User: The target is a YcnI-like domain-containing protein from Streptomyces.

Target sequence: MFVFNRAVRRGCRAALVATAVVVTAAGPAAAHVEVKSSNAKALAENVTLDFLAESESDTAGITELRIVLPEGIAPADVTYKEGPKGWEFAPTADGYTVKGPAVAPGVDAEYSVTVRQLPDAKDAAFKTLQTYSR

Starting Fv, numbered sequentially along each chain: VH: EVQLQESGPSLVKPSQTLSLTCSVTGDSDDPYTWNWIRKFPGNKLEYMGYIRSNGDTDYNPSLESRISITRDTSKNQYYLQLNSVTTEDTATYFCARSRILARGSYWGQGTTLTVSS VL: QAVVTQESALTTSPGETVTLTCRSSTGAITNNQSVNWVQEKPDHLFTGLIGGYSKRVPGVPARFSGSLIGDKAALTITGAQTEDEAIYFCALKHNNFWVFGGGTKLTVL

Structure prediction before any mutation:
Amino acid sequence: MFVFNRAVRRGCRAALVATAVVVTAAGPAAAHVEVKSSNAKALAENVTLDFLAESESDTAGITELRIVLPEGIAPADVTYKEGPKGWEFAPTADGYTVKGPAVAPGVDAEYSVTVRQLPDAKDAAFKTLQTYSR
Amino acid sequence: EVQLQESGPSLVKPSQTLSLTCSVTGDSDDPYTWNWIRKFPGNKLEYMGYIRSNGDTDYNPSLESRISITRDTSKNQYYLQLNSVTTEDTATYFCARSRILARGSYWGQGTTLTVSS
Amino acid sequence: QAVVTQESALTTSPGETVTLTCRSSTGAITNNQSVNWVQEKPDHLFTGLIGGYSKRVPGVPARFSGSLIGDKAALTITGAQTEDEAIYFCALKHNNFWVFGGGTKLTVL
Repeated sequence: MFVFNRAVRRGCRAALVATAVVVTAAGPAAAHVEVKSSNAKALAENVTLDFLAESESDTAGITELRIVLPEGIAPADVTYKEGPKGWEFAPTADGYTVKGPAVAPGVDAEYSVTVRQLPDAKDAAFKTLQTYSR
Repeated sequence: EVQLQESGPSLVKPSQTLSLTCSVTGDSDDPYTWNWIRKFPGNKLEYMGYIRSNGDTDYNPSLESRISITRDTSKNQYYLQLNSVTTEDTATYFCARSRILARGSYWGQGTTLTVSS
Repeated sequence: QAVVTQESALTTSPGETVTLTCRSSTGAITNNQSVNWVQEKPDHLFTGLIGGYSKRVPGVPARFSGSLIGDKAALTITGAQTEDEAIYFCALKHNNFWVFGGGTKLTVL
């Protein structure tokens, strides 16, 4: 279970690359969210983040994922790449949502975004809330 | 249930271009990663590259100058092109579907290519 | 360049528990890496068994389990059966590429 695979610290353009594991789940429904990055070095640019939100329901489908971005990543720096059929990305004040037609009950929701630049931080936690169909 | 089937020539001459097709039945849902892998004589596997449902590709650096992976989503087909083949490209070629986070894989039956004069 | 190392061969008997291992030259395999296990049976029949280091592919028998043991990824077959005789490959995702191990030939006698 991982929210962000690795965070890299230290603070200038020639920053040392160190990889740290950040495991953060937000909210009960988001306890099983995995995040993988294409590059976990501090200040890495144009990084793809792949998200998987595990379904916690056999009777309802996931309709929305809401993300609160970690410090150092602004909503405007996030670009939606792909996700469940018919889903749309929208920025919020502190992150973004991806939402659309419910995925089948019991099916995990997976999507990808590109982040313009990773923060110069040890940790990057993506708090995630899952909403289900009624 | 998803099924993958590779097709293409079984024999190609050196310096020619290999073109293979992966035909998918049963499911074309996004988002997936569509992979090409080959198995050499001597049982070594080499990952060749992928195309994602959104069209993004990435290739094994050892093949990057010669490889192209493309798709036709309306036909549920994925294509491998490998230019300037040599006898060292003789292998069995597989396509495989995985999810974005690579949680498991479904493999085709493979198609054997011989590169010979 | 990452190298993935597996036992070249193991022998077991029906009903026994056997564990296959997978090691990376780049360091310890951790729970934040994508690890896949695939089985090859004769005539190039590849079947995905485990993804995400521990998640069974749907339809895979419960006797197959994936885990992390020390610095390695592991595939355990609890109560091996004669039909489990096969070559088992692990694959690690490094950056955007899968790196396959050399495969373990499992003999069940």

Expert: None of these binders has been made or assayed, so all structures and binding effects are predictions.

User: Would one expect methionine in place of VH Arg52, with histidine in place of VL Asn32, to weaken binding?

Expert: Yes, weaker binding is expected. Neither this candidate nor the starting design docks reliably, so contacts cannot explain it. The starting design remains the parent.

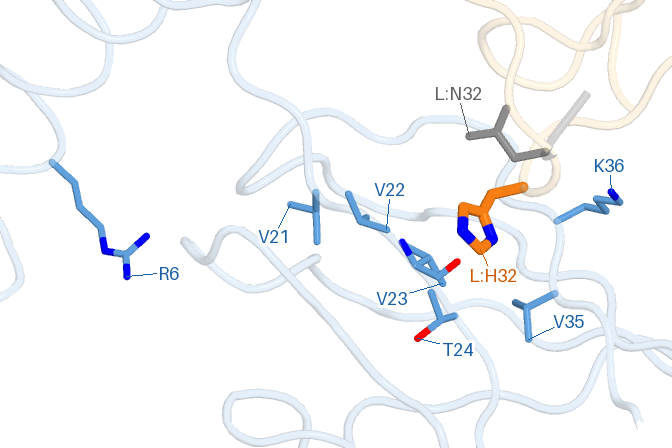
Histidine (orange) in place of VL Asn32 (gray), with target residues including Val23, Val35 and Lys36 in blue. Dashes in these pictures mark polar contacts in a single prediction; only those that persist from model to model count as bonds in the text.

User: How does alanine in place of VL Ser34 stack up against the parent?

Expert: Far ahead in predicted binding, and it becomes the parent. A credible pose emerges, with this CDR-L1 alanine against target Lys36. A methyl group may suit the lysine's hydrocarbon stem better than a hydroxyl does.

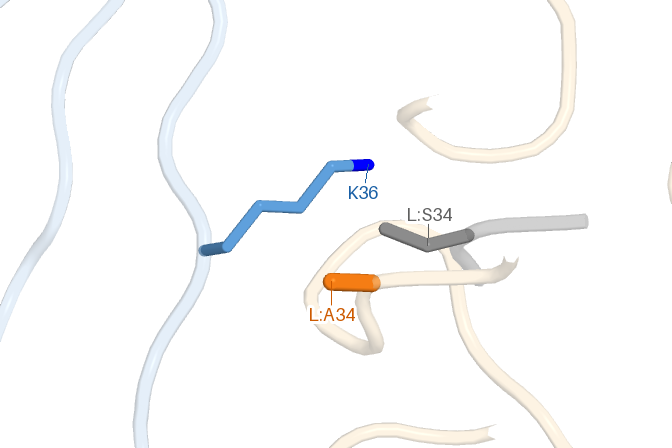
Alanine in place of VL Ser34, with target Lys36.

User: Is a candidate with serine in place of VH Pro31 worse at binding?

Expert: No, it is predicted to be better, and the mutation is kept. In CDR-H1, proline grazes target Glu82 and Gly83, while serine grazes Glu82 and Lys85. The gain may come from a freer loop letting other residues settle: VH Arg52 pairs with target Glu82, VL Lys55 pairs with target Asp108, and VL Ser54 hydrogen-bonds to target Glu34. Some CDR-H3 contacts are lost in exchange.

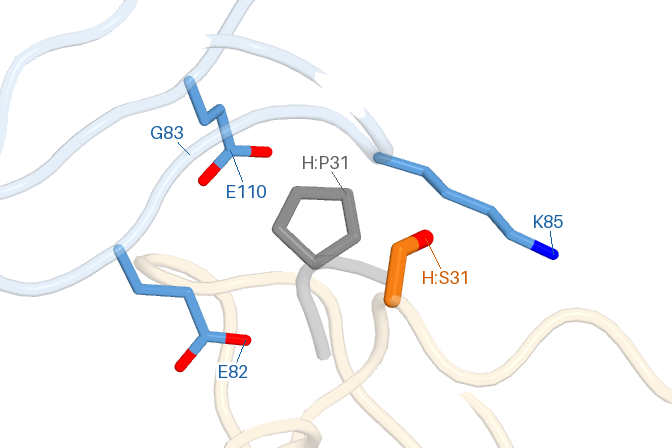
Serine in place of VH Pro31, with target Glu82, Gly83 and Lys85.

User: Does tryptophan in place of VH Arg52, with asparagine in place of VH Leu101, disrupt association?

Expert: Yes, in the predictions, so the parent stays. In CDR-H2, tryptophan gives up the salt bridge to target Glu82 but escapes a like charge at Lys81, and lies against both residues and Ser112. In CDR-H3, leucine rests on target Lys36 and makes a backbone hydrogen bond to Glu110, whereas asparagine only skims the area. This pair alone cannot show which mutation is responsible.

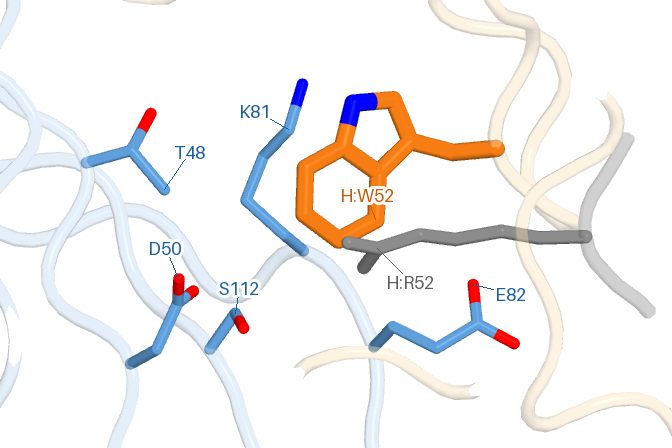
Tryptophan in place of VH Arg52, with target Lys81, Glu82 and Ser112.

User: Can phenylalanine in place of VL Tyr53 out-bind the parent?

Expert: No, the prediction is a tie, and tyrosine stays. This CDR-L2 ring leans on target Lys36 either way, and phenylalanine also reaches Glu34, Asp50, Phe51, Leu52 and Glu110. The hydroxyl seems dispensable, and the wider contact brings no evident benefit.

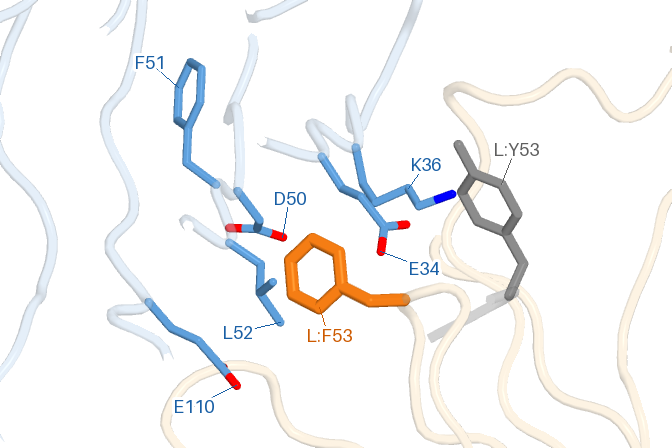
Phenylalanine in place of VL Tyr53, with target Lys36, Phe51 and Leu52, the old binder laid onto the new pose.

User: Would one anticipate poorer binding from asparagine in place of VH Leu101 alone?

Expert: Yes, poorer binding is anticipated. Asparagine touches target Lys36 and Asp50, but the backbone bond to Glu110 goes, as do the links from VL Ser54 and Lys55 to the target. A hydrophobic side chain probably seats this loop better than a polar amide, so leucine stays.

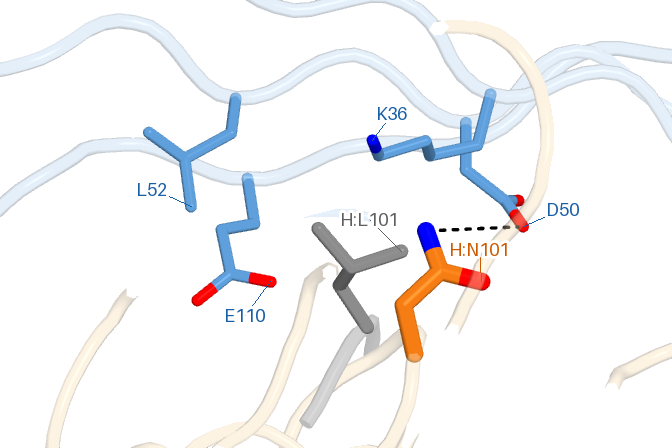
Asparagine in place of VH Leu101, with target Lys36, Asp50 and Glu110.

User: Where does aspartate in place of VL Ser54 stand against the parent?

Expert: Far behind in predicted binding. Serine's hydrogen bond to target Glu34 disappears, aspartate finds no lasting partner, and neighbouring VL Lys55 loses target Asp108. Repulsion between the new carboxylate and Glu34 is a likely cause.

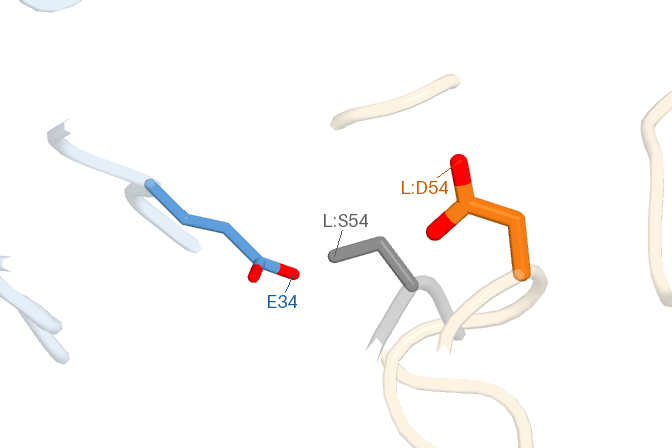
Aspartate in place of VL Ser54, with target Glu34.

User: Is binding worse with threonine in place of VH Ser53 and arginine in place of VH Ile100?

Expert: Yes, far worse by prediction, and the pose becomes unreliable. In the parent, Ser53 only brushes target Glu82, while Ile100 nestles against Glu82, Glu110 and Tyr111 and bonds to Glu110 through the backbone. Arginine may fit that spot poorly despite the nearby acids, but threonine could also be responsible.

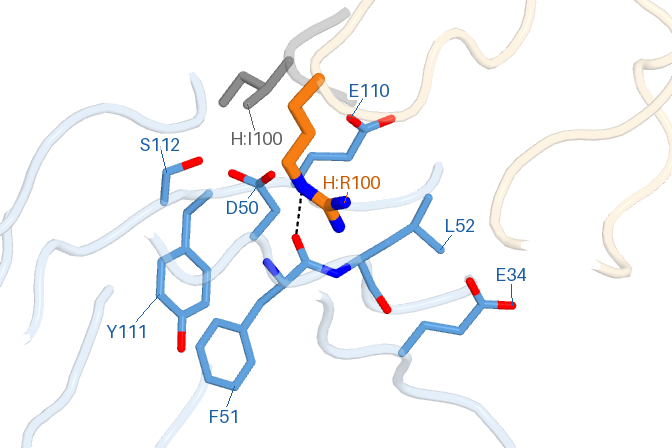
Arginine in place of VH Ile100, with target Glu110, Tyr111 and neighbours.

User: Does alanine in place of VL Lys93 disrupt association?

Expert: Yes, severe disruption is predicted. This CDR-L3 lysine forms a salt bridge with target Asp50, while alanine holds no steady contact. The pose shifts, and new salt bridges from VH do not compensate. The position seems to need a side chain long enough to reach the target.

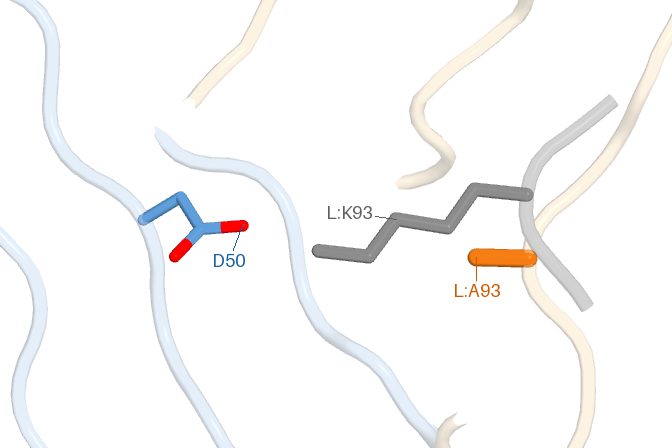
Alanine in place of VL Lys93, with target Asp50.

User: Can arginine in place of VH Asp30 out-bind the parent?

Expert: No, it is predicted to fall far short. Aspartate only just meets target Lys85, and arginine makes no stable contact. The target links of VH Arg52, VL Ser54 and VL Lys55 also vanish. A positive charge near Lys85 may unsettle the pose, though so faint an original contact explains little.

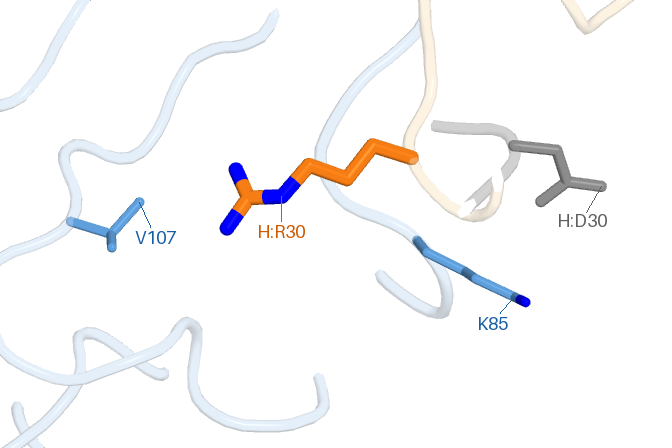
Arginine in place of VH Asp30, with target Lys85 and Val107.

User: Would one expect weaker binding from asparagine in place of VH Leu101 together with phenylalanine in place of VL Tyr53?

Expert: Yes, weaker binding is expected. Phenylalanine spreads from target Lys36 onto neighbouring strand residues, and asparagine hydrogen-bonds to target Asp50, but it loses leucine's contacts with Lys36 and Glu110. Given the single mutations, asparagine is the likely liability.

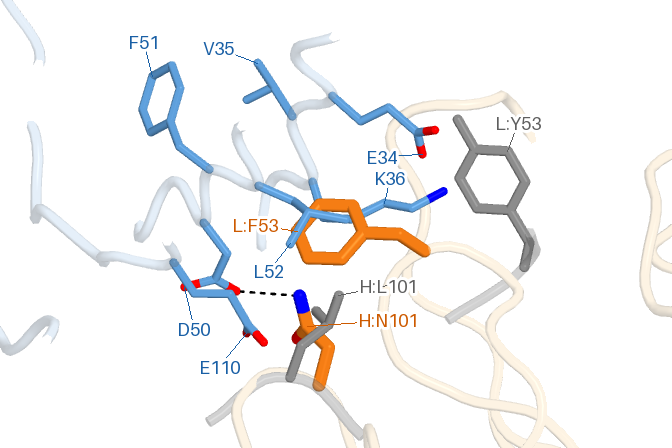
Phenylalanine in place of VL Tyr53 and asparagine in place of VH Leu101, with target Lys36, Asp50 and Leu52, the old binder laid onto the new pose.

User: How does glutamine in place of VL Ser54 compare with the parent?

Expert: It trails in predicted binding, though by less than aspartate. It too loses the hydrogen bond to target Glu34 and gains no steady contact of its own. Its lack of negative charge may explain the milder penalty.

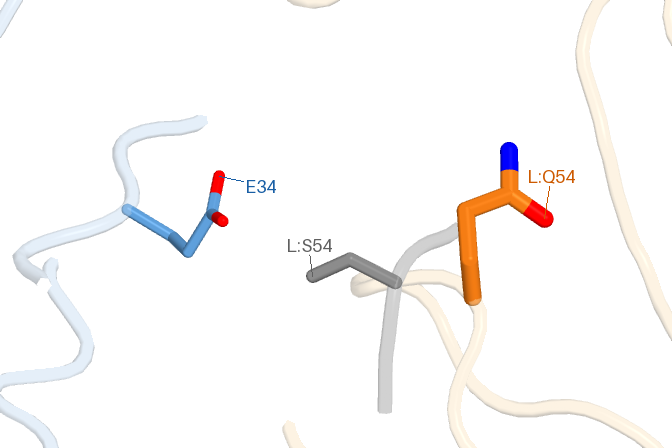
Glutamine in place of VL Ser54, with target Glu34.

User: Is a candidate with isoleucine in place of VH Leu101 and arginine in place of VL Ser54 a worse binder?

Expert: No, predicted binding is comparable, and the parent stays. Isoleucine keeps leucine's contacts with target Lys36 and Glu110 and adds Asp50, Phe51 and Leu52. Arginine replaces serine's hydrogen bond with salt bridges to target Glu34 and Glu54, while VL Tyr53 leaves Lys36. Both mutations look chemically suitable, although one could be offsetting the other.

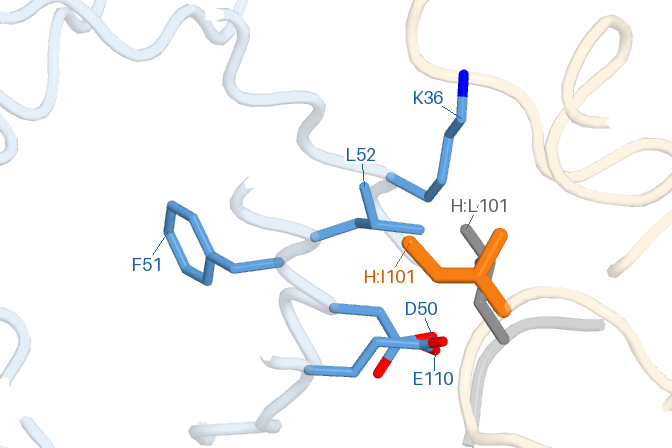
Isoleucine in place of VH Leu101, with target Lys36, Asp50, Phe51, Leu52 and Glu110.

User: Does tryptophan in place of VH Arg52, with histidine in place of VL Lys93, disrupt association?

Expert: No, association is predicted to improve, and both mutations are kept. Tryptophan trades the Glu82 salt bridge for a broad contact over target Thr48, Lys81, Glu82 and Ser112. Histidine leaves target Asp50 for Ser38 and Thr48, so that salt bridge is not essential either. The pose shifts: VH Ile100 loses its old partners, while VH Tyr32 and Asn54 gain hydrogen bonds to target Glu82 and Tyr80. Neither mutation appears alone, so the credit belongs to the pair.

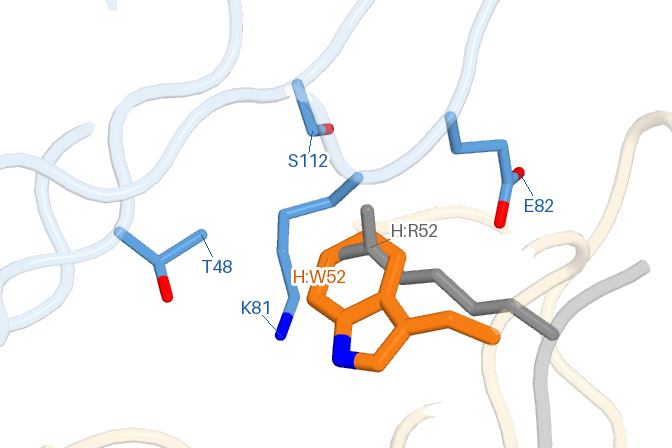
Tryptophan in place of VH Arg52, with target Thr48, Lys81, Glu82 and Ser112, the old binder laid onto the new pose.

User: Which design is best overall?

Expert: That candidate, with a confident pose and far better predicted binding than the start. It carries VH Ser31 and Trp52 with VL Ala34 and His93.

Final sequence: VH: EVQLQESGPSLVKPSQTLSLTCSVTGDSDDSYTWNWIRKFPGNKLEYMGYIWSNGDTDYNPSLESRISITRDTSKNQYYLQLNSVTTEDTATYFCARSRILARGSYWGQGTTLTVSS VL: QAVVTQESALTTSPGETVTLTCRSSTGAITNNQAVNWVQEKPDHLFTGLIGGYSKRVPGVPARFSGSLIGDKAALTITGAQTEDEAIYFCALHHNNFWVFGGGTKLTVL

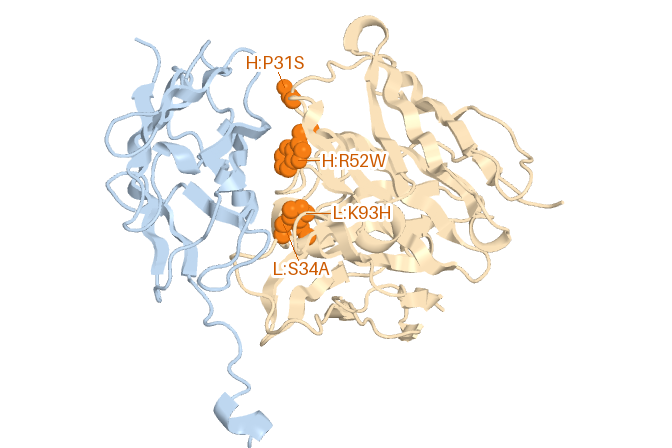
The final complex, with the target pale blue, the binder pale orange and side chains that differ from the start as orange spheres.

User: What does this target want from a binder?

Expert: The predictions favor nonpolar contact around target Lys36, from a small VL Ala34, an aromatic ring at VL 53 and a branched hydrophobic residue at VH 101. They also favor tryptophan at VH 52, over target Lys81 and Glu82, combined with histidine at VL 93, by Ser38 and Thr48. Serine is preferred to proline at VH 31.

Complementary charges surround these contacts: VH Asp56 meets target Lys81, VH Arg99 meets Glu110, and VL Lys55 meets Glu34 and Glu54. VL Asn31, Asn32, Asn95 and Asn96 add hydrogen bonds, mainly along target Val35 to Asn39.

The predictions disfavor asparagine at VH 101, aspartate or glutamine at VL 54, alanine at VL 93, arginine at VH 30, and the pairing of VH Thr53 with Arg100.